Nanobody edits against ribosomal protein bS6

Target, small ribosomal subunit protein bS6 from Planctomycetota: MTTTEIRNGKYEAMFLFPQAASADLTAAIDHIKECLSKGDATLCSLVKWDERRLAYDVKGNKRGVYFLTRFTADTRKVKEIERDCRLSEKMLRALIVRNDELTDEQMSNVEAAQRTADEVKLREDAPATSEE

Starting nanobody, numbered sequentially along the chain: QVQLQESGGGLVQAGGSLRVSCAASGRGSRLLVTAWFRQAPGKEREFLAAMLWFDIPIYGDSVRGRFTISRDYAKNSVDLQLDGLRPEDTAVYYCAAKRGLSGSRPAEAYKYWGQGTQVTVSS

Folding the sequences together gives this model.
């Protein structure tokens, strides 16, 4: 393609997996990459964002593992990614949102949830994994 | 176009409680991150709390333990319960919204703003 460039959109996505995925994070990450590949997405960054109790039960799960990703993809192909995520038997939820205002640096540097020092001290049942 | 409308402000005695509500309207408004800020005269806007994707709450350090953010699906609102109010909590409380999770604490990250609701705490 020497005369035109295909413009990709910038996307941020959150994926929720059952708590059991924490025993094999590689398998969950590979599944996310498989879903993204259905739209030929270029993965820019991915992190386990948090592991926590869910705000409400999802498909019988009370706890889960959240992943946050940023990727670029042809805007016309993102619906294939969304469809694959909806059909997935491994993940519980997926949300993909376009945000072209992210800088290239931001695209590459997604970060996990920030804990607070006071929450660490006050929570008897706080998961040790979220603080360290 | 997303529009935000705050309600529930008012006058309350120290130690009291109020609930402020942020009703969002417009296409795609439920995909946005919604946050509460406040601004007292002569001060910068202060982050209080945000309702992230999947109803995940986060809180500013100064209000941790006293304020609770929640989503009310029946009213299609994001609410902030203000407990243990002190005179220094007197401010205009603003609802704000943005796309994505990037930078959910800084006010500069938010594109949509309500007009604010006054909360006044008397001693």
């Amino acid at each position: 393609m020497t005369t035109t460039e295909i413009r990709n959109g910038k996307y941020e996505a959150m994926f929720l997996f059952p708590q059991a995925a924490s025993a094999d994070l590689t398998a969950a990450i590979d599944h996310i990459k498989e879903c993204l590949s259905k739209g030929d997405a270029t993965l820019c960054s991915l992190v386990k964002w948090d592991e926590r109790r869910l705000a409400y039960d999802v498909k019988g799960n009370k706890r889960g593992v959240y992943f946050l990703t940023r990727f670029t993809a042809d805007t016309r192909k993102v619906k294939e990614i969304e469809r694959d995520c909806r059909l997935s038997e491994k993940m519980l939820r997926a949300l993909i949102v376009r945000n072209d205002e992210l800088t290239d640096e931001q695209m590459s540097n997604v970060e996990a949830a920030q804990r607070t020092a006071d929450e660490v001290k006050l929570r008897e049942d706080a998961p040790a994994t979220s603080e360290e | 176009q997303v529009q935000l409308q705050e309600s529930g402000g008012g006058l309350v005695q120290a130690g009291g409680s109020l609930r402020v509500s942020c009703a969002a309207s417009g296409r795609g408004s439920r995909l946005l991150v919604t946050a509460w800020f406040r601004q007292a005269p002569g001060k910068e806007r202060e982050f209080l709390a945000a309702m992230l994707w999947f109803d995940i709450p986060i809180y500013g350090d100064s209000v941790r333990g006293r304020f609770t953010i929640s989503r009310d699906y029946a009213k299609n609102s994001v609410d902030l319960q203000l407990d243990g109010l002190r005179p220094e909590d007197t401010a205009v409380y603003y609802c704000a919204a943005k796309r994505g999770l990037s930078g959910s604490r800084p006010a500069e990250a938010y594109k949509y703003w309500g007009q604010g609701t006054q909360v006044t705490v008397s001693s």

All structures and binding outcomes here were computed from a predicted interface, not measured.

Trial 1. The starting design was the parent for I56P, G100L and L101D. I56 had rested against target W49 and Y66, and G100 had grazed target E12. L101 had made a backbone hydrogen bond to E12 and touched target M14 and L68. Predicted binding was greatly reduced, and the model found no reliable placement. Putting a carboxylate near both a glutamate and nonpolar side chains may have been costly, though any of the edits could have been responsible.

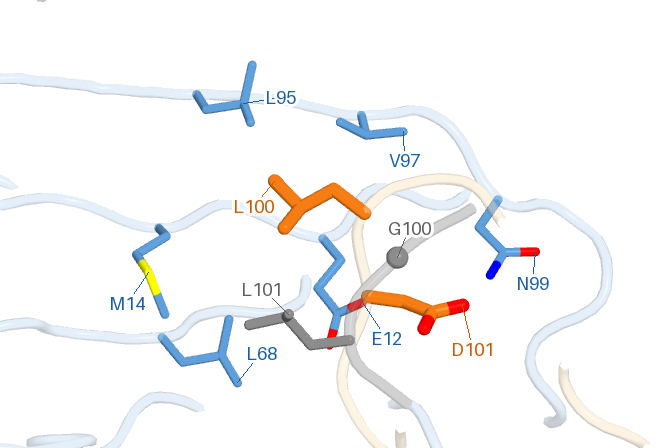
G100L and L101D laid onto the parent's pose near target E12, M14 and L68, with old side chains gray, new ones orange and target residues blue. Dashes in these pictures mark polar contacts in a single prediction; the text goes by what most predictions agree on, which may be fewer bonds.

Trial 2. Next came L52P, G100R and L101F. L52 had leaned on target W49, while G100 and L101 sat by target E12 as before. This variant ranked far lower, with an arrangement too uncertain to read contacts from. Proline may have distorted CDR2, or the larger side chains may have crowded CDR3.

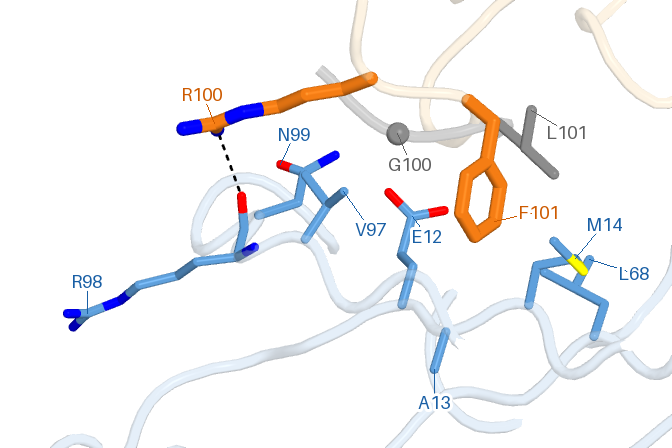
L101F and G100R with target E12, M14, L68 and V97.

Trial 3. F54W, I58F and G100S were combined. F54 had nestled among target M14, L16, Y66, R93, A94 and L95, I58 had no lasting partner, and G100 had grazed target E12. Predicted binding improved, making this the parent. W54 kept the same neighbors, F58 brushed target A113, and S100 lay lightly against target E12 and N99. As the binder moved, its L32 reached target V97 and its P57 backbone bonded to target R52, while its W53 traded target E12 and V97 for W49. The larger indole may have filled the mostly nonpolar patch better, but no edit was tested alone.

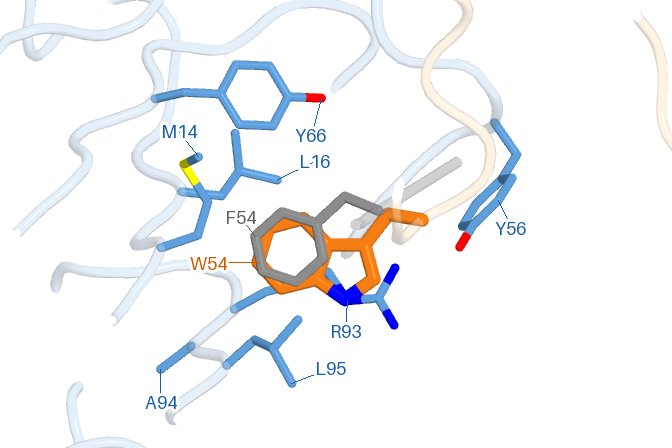
F54W among target M14, L16, Y66, R93 and L95.

Trial 4. The edits were P57D, S100I and S102R. P57 had supplied the backbone bond to target R52, S100 had brushed target E12 and N99, and S102 had hydrogen-bonded to target E12 and R70. The result was a large predicted loss. D57 added a salt bridge to R52, and I100 met target N99 and L102. However, binder R102 sat close to target R70, and the repositioned binder lost several nonpolar contacts. Charge repulsion and the loss of serine's hydrogen bonds plausibly outweighed the new salt bridge.

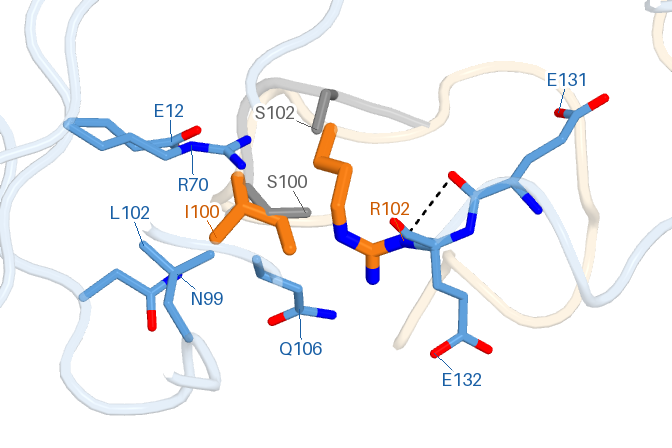
S102R and S100I near target E12, R70 and N99, with the parent laid onto the new pose.

Trial 5. G103P and S104A changed two CDR3 residues that had no consistent contact with the target. The variant ranked higher and became the parent. P103 only skimmed target R70, and A104 still had no partner. Elsewhere, binder F58 settled against target W49 and A113, and binder R105 hydrogen-bonded to target Q114, although binder W53 left W49 and binder L101 left target L68. The effect was probably indirect, perhaps because proline limited the loop's flexibility.

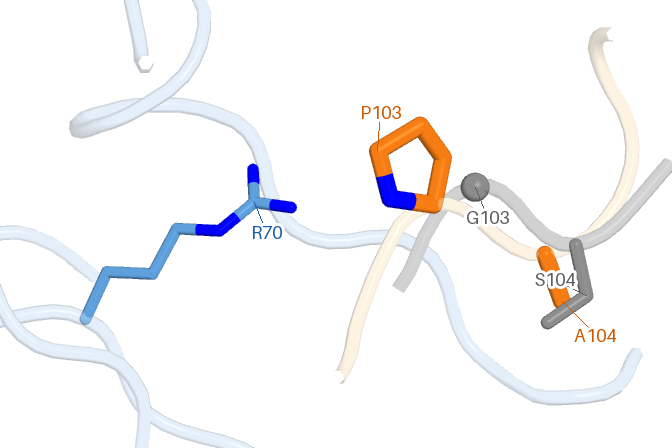
G103P and S104A shown with target R70.

Trial 6. L32Y, I56L and R105P followed. L32 had touched target V97, I56 had lain against target R52 and Y66, and R105 had bonded to target Q114. The model found this variant more likely to bind, and it became the parent. Y32 spanned target L95 and V97, L56 added target W49 to its neighbors, and P105 gave up the Q114 contact. In the adjusted pose, binder W53 reached target W49 and Y66, and binder S100 hydrogen-bonded to target E12. Broader hydrophobic coverage likely helped, though the credit cannot be divided among the edits.

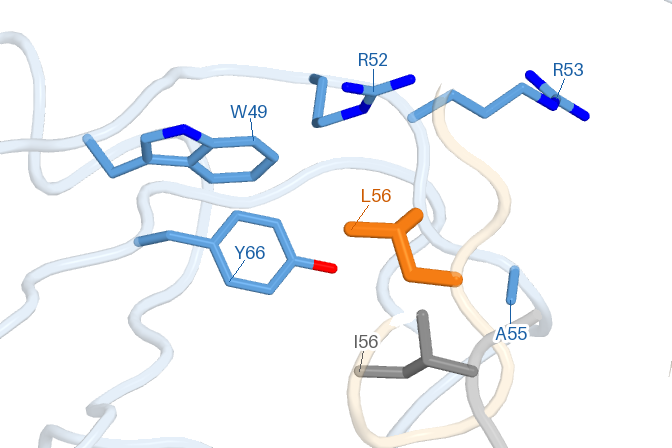
I56L beside target W49, R52 and Y66.

Trial 7. D55W was paired with F58Y. D55 had only skimmed target A55 and Y56, whereas F58 had rested on target W49 and R52. Predicted binding fell sharply. The binder shifted, with W55 against target R93 and Y58 keeping W49 but not R52. Extra bulk at position 55 may have displaced CDR2, but the contacts explain little of so large a drop.

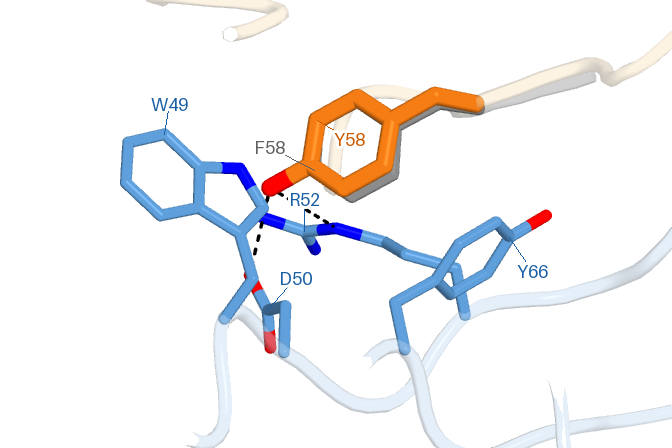
F58Y near target W49, R52 and Y66, with the parent laid onto the new pose.

Trial 8. Y32F and S100I each removed a hydroxyl. Y32 had covered target L95 and V97, and S100 had hydrogen-bonded to target E12 and R70. The pair ranked far below the parent. F32 retained only V97, I100 merely brushed target E12 and N99, and binder W53 came away from target Y66. Isoleucine cannot make serine's side-chain hydrogen bonds, which probably contributed alongside the reduced coverage at position 32.

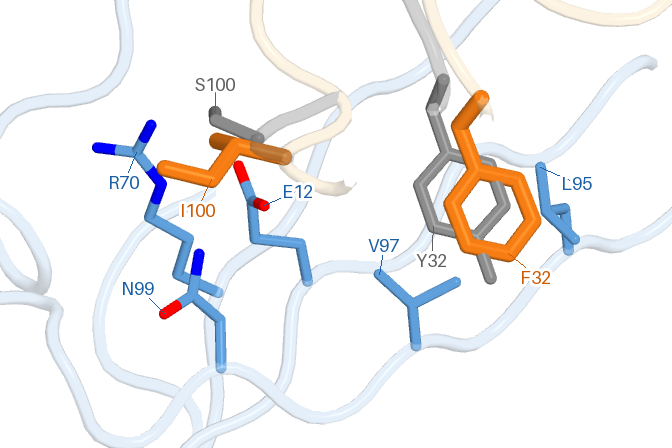
S100I and Y32F with target E12, R70, L95 and V97.

Trial 9. This trial made Y32G, W53P and R99H. Y32 had lain over target L95 and V97, W53 had contacted target M14, W49, Y66 and L95, and R99 had grazed target E12 and N99. By the model, binding became much less likely. G32 had no stable contact, P53 kept only M14 and L95, and H99 remained peripheral. Binder L56 also slipped off W49. Removing two large rings probably left too much of the hydrophobic face uncovered.

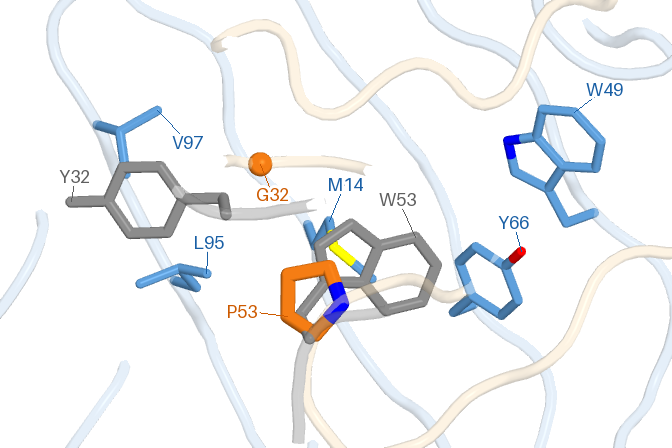
W53P and Y32G with target M14, W49, Y66, L95 and V97.

Trial 10. W53Y came with L101Q. W53 had bridged target M14, W49, Y66 and L95. L101 had touched target E12, A13, L95 and V97, with a backbone bond to E12. A large predicted loss followed. Q101 kept that bond and added hydrogen bonds to the backbone of E12 and L95, but Y53 reached only L95. Binder Y32 lost its partners, and binder F58 left W49. The added polar bonds apparently could not make up for the lost packing.

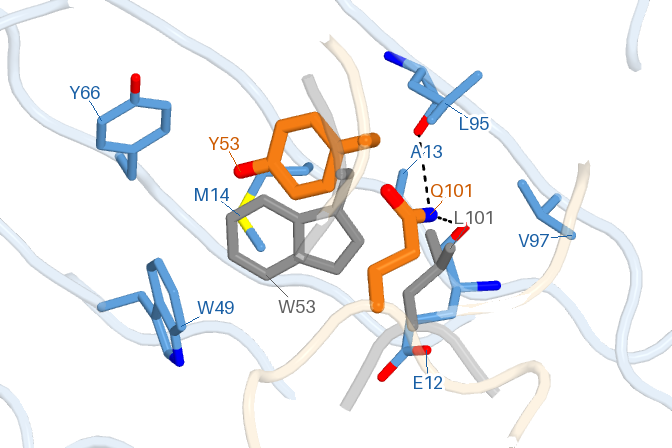
L101Q and W53Y among target E12, M14, W49, Y66 and L95.

Trial 11. L52G, P57T and F58L all altered CDR2. L52 and F58 had both touched target W49, F58 had also met target R52, and P57 had skimmed target R52 and A55. The design ranked much lower. T57 made a backbone bond to R52, but G52 had no partner and L58 only grazed target A113. Binder W53 also lost target M14 and W49. The smaller side chains seem to have dismantled much of the cluster around W49.

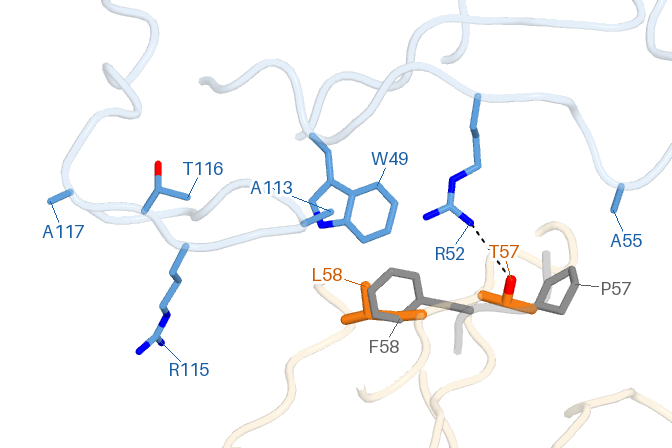
F58L and P57T with target W49, R52, A55 and A113.

Trial 12. The edits were D55T, S102R and K111D. D55 had lightly touched target A55 and Y56, S102 had skimmed target E12, L68, R70 and E111, and K111 had formed a salt bridge with target E101. Predicted binding was strongly reduced. T55 gained hydrogen bonds to target A55 and R93, but D111 lost the salt bridge and R102 again lay near R70. Binder L52 and W53 both left target W49. Poorer charge matching is a likely contributor, since both charge edits placed a residue of the same sign as a former target neighbor.

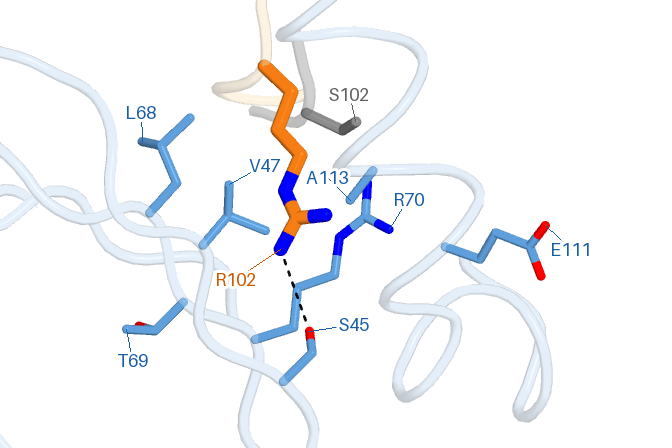
S102R beside target L68, R70 and A113.

Trial 13. L56F and R99N were tried together. L56 had fitted against target W49, R52 and Y66, and R99 had brushed target E12 and N99. This one ranked lower. F56 kept Y66 but exchanged W49 and R52 for target L54, A55 and Y56. The binder's new asparagine hydrogen-bonded to target N99 and E101. The phenyl ring may have fitted poorly in leucine's place, with the new bonds failing to compensate.

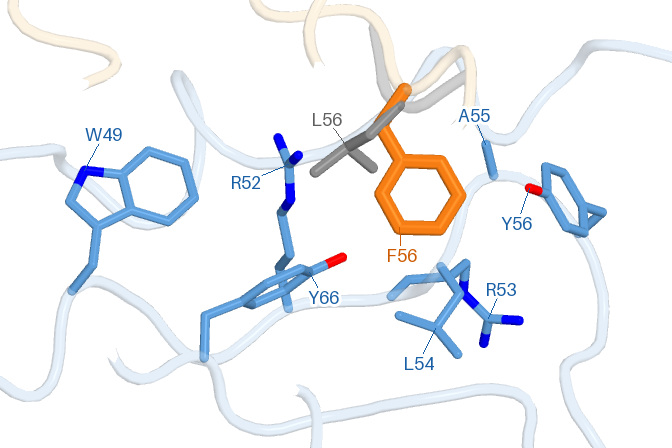
L56F among target W49, R52, L54, Y56 and Y66.

Trial 14. L52G was combined with S100T and P103F. L52 and P103 had both contacted target W49, and S100 had bonded to target E12 and R70. The variant was far less likely to bind, by the model. F103 touched W49 and target Q114, and binder S102 picked up a bond to R70. However, G52 made no lasting contact, and T100 lost serine's hydrogen bonds despite having a hydroxyl. Threonine's extra methyl may have disturbed that geometry, although losing leucine or proline could have mattered as much.

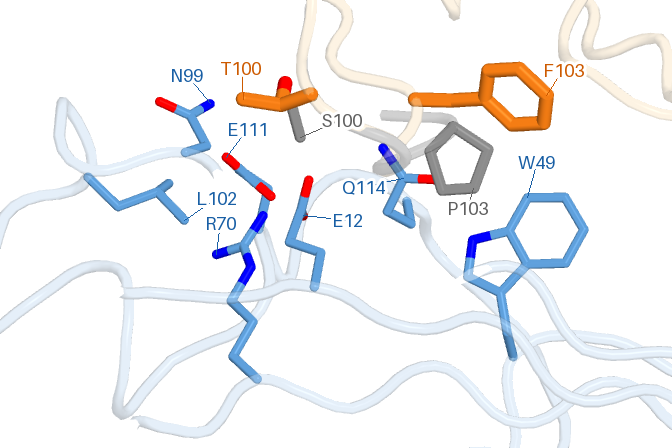
P103F and S100T with target E12, W49, R70 and Q114.

Trial 15. W53M, D55W and S102Y came next. W53 had spanned target M14, W49, Y66 and L95. D55 had sat loosely by target A55 and Y56, and S102 by target E12, L68, R70 and E111. The model predicted a large loss. W55 met target M14, Y56 and R93, and Y102 pressed against E12, L68 and R70. Meanwhile M53 kept only L95, and binder W54 lost target M14 and L16. The new rings probably gained contacts at the expense of the central tryptophan packing.

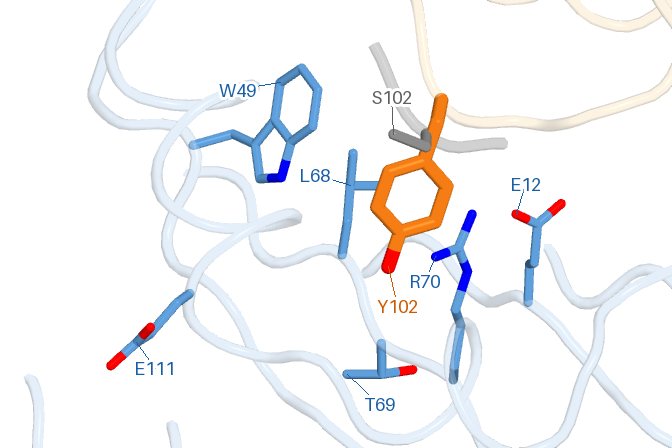
S102Y against target E12, L68 and R70.

Trial 16. Y32F was joined by S100K. Y32 had covered target L95 and V97, and S100 had bonded to target E12 and R70. Predicted binding dropped steeply. F32 lost its contacts, and K100 lay against target N99 without forming a salt bridge to E12. Binder W53 left target Y66, and binder K111 lost its salt bridge to target E101. Lysine may have been too long for serine's site, but Y32F was never tested separately.

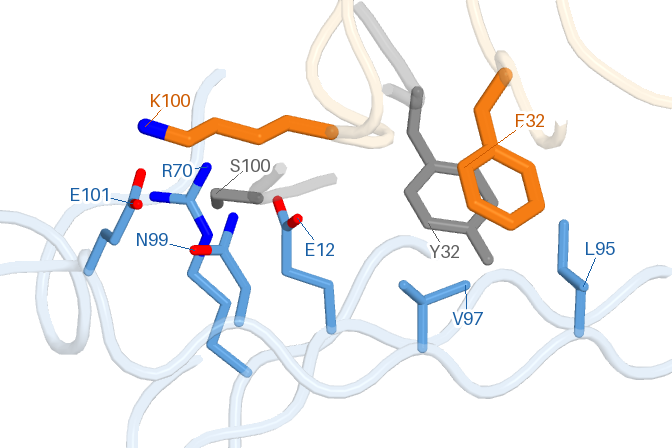
S100K and Y32F with target E12, R70, L95, V97 and N99.

The best design came from trial 6 and carried L32Y, F54W, I56L, I58F, G100S, G103P, S104A and R105P. It ranked far above the start, with a confidently predicted interface.

Final sequence: QVQLQESGGGLVQAGGSLRVSCAASGRGSRLYVTAWFRQAPGKEREFLAAMLWWDLPFYGDSVRGRFTISRDYAKNSVDLQLDGLRPEDTAVYYCAAKRSLSPAPPAEAYKYWGQGTQVTVSS

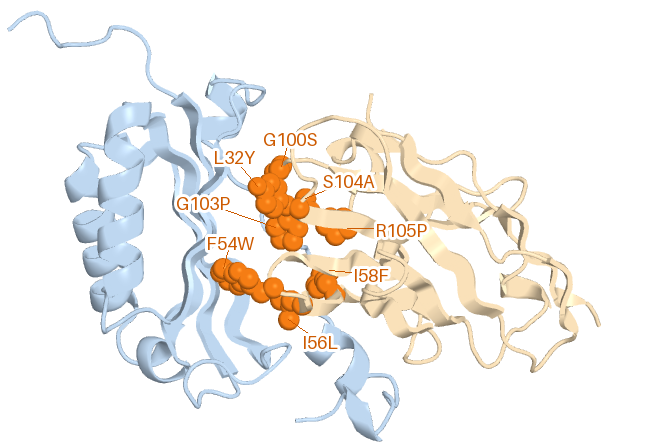
The final complex, with the target pale blue, the binder pale orange and side chains that differ from the start as orange spheres.

For this target, the predictions favor broad hydrophobic coverage of the strand face. Binder W53 and W54 carry the center, covering target M14, L16, W49, Y66 and L95 between them. Binder L52, L56, F58 and P103 gather around target W49, while binder Y32 and L101 cover target L95 and V97. At the polar edge, the predictions favor a small serine at binder position 100 to bond with target E12 and R70, another at 102, and lysine at 111 opposite target E101.

Edits came in groups, so these preferences are inferences. They argue against shrinking the side chains around target W49, replacing binder W53 or Y32, making binder position 101 polar, or adding bulk at binder positions 55, 100 and 102, including arginine beside target R70. New hydrogen bonds or salt bridges did not rescue predicted binding when the main packing was lost.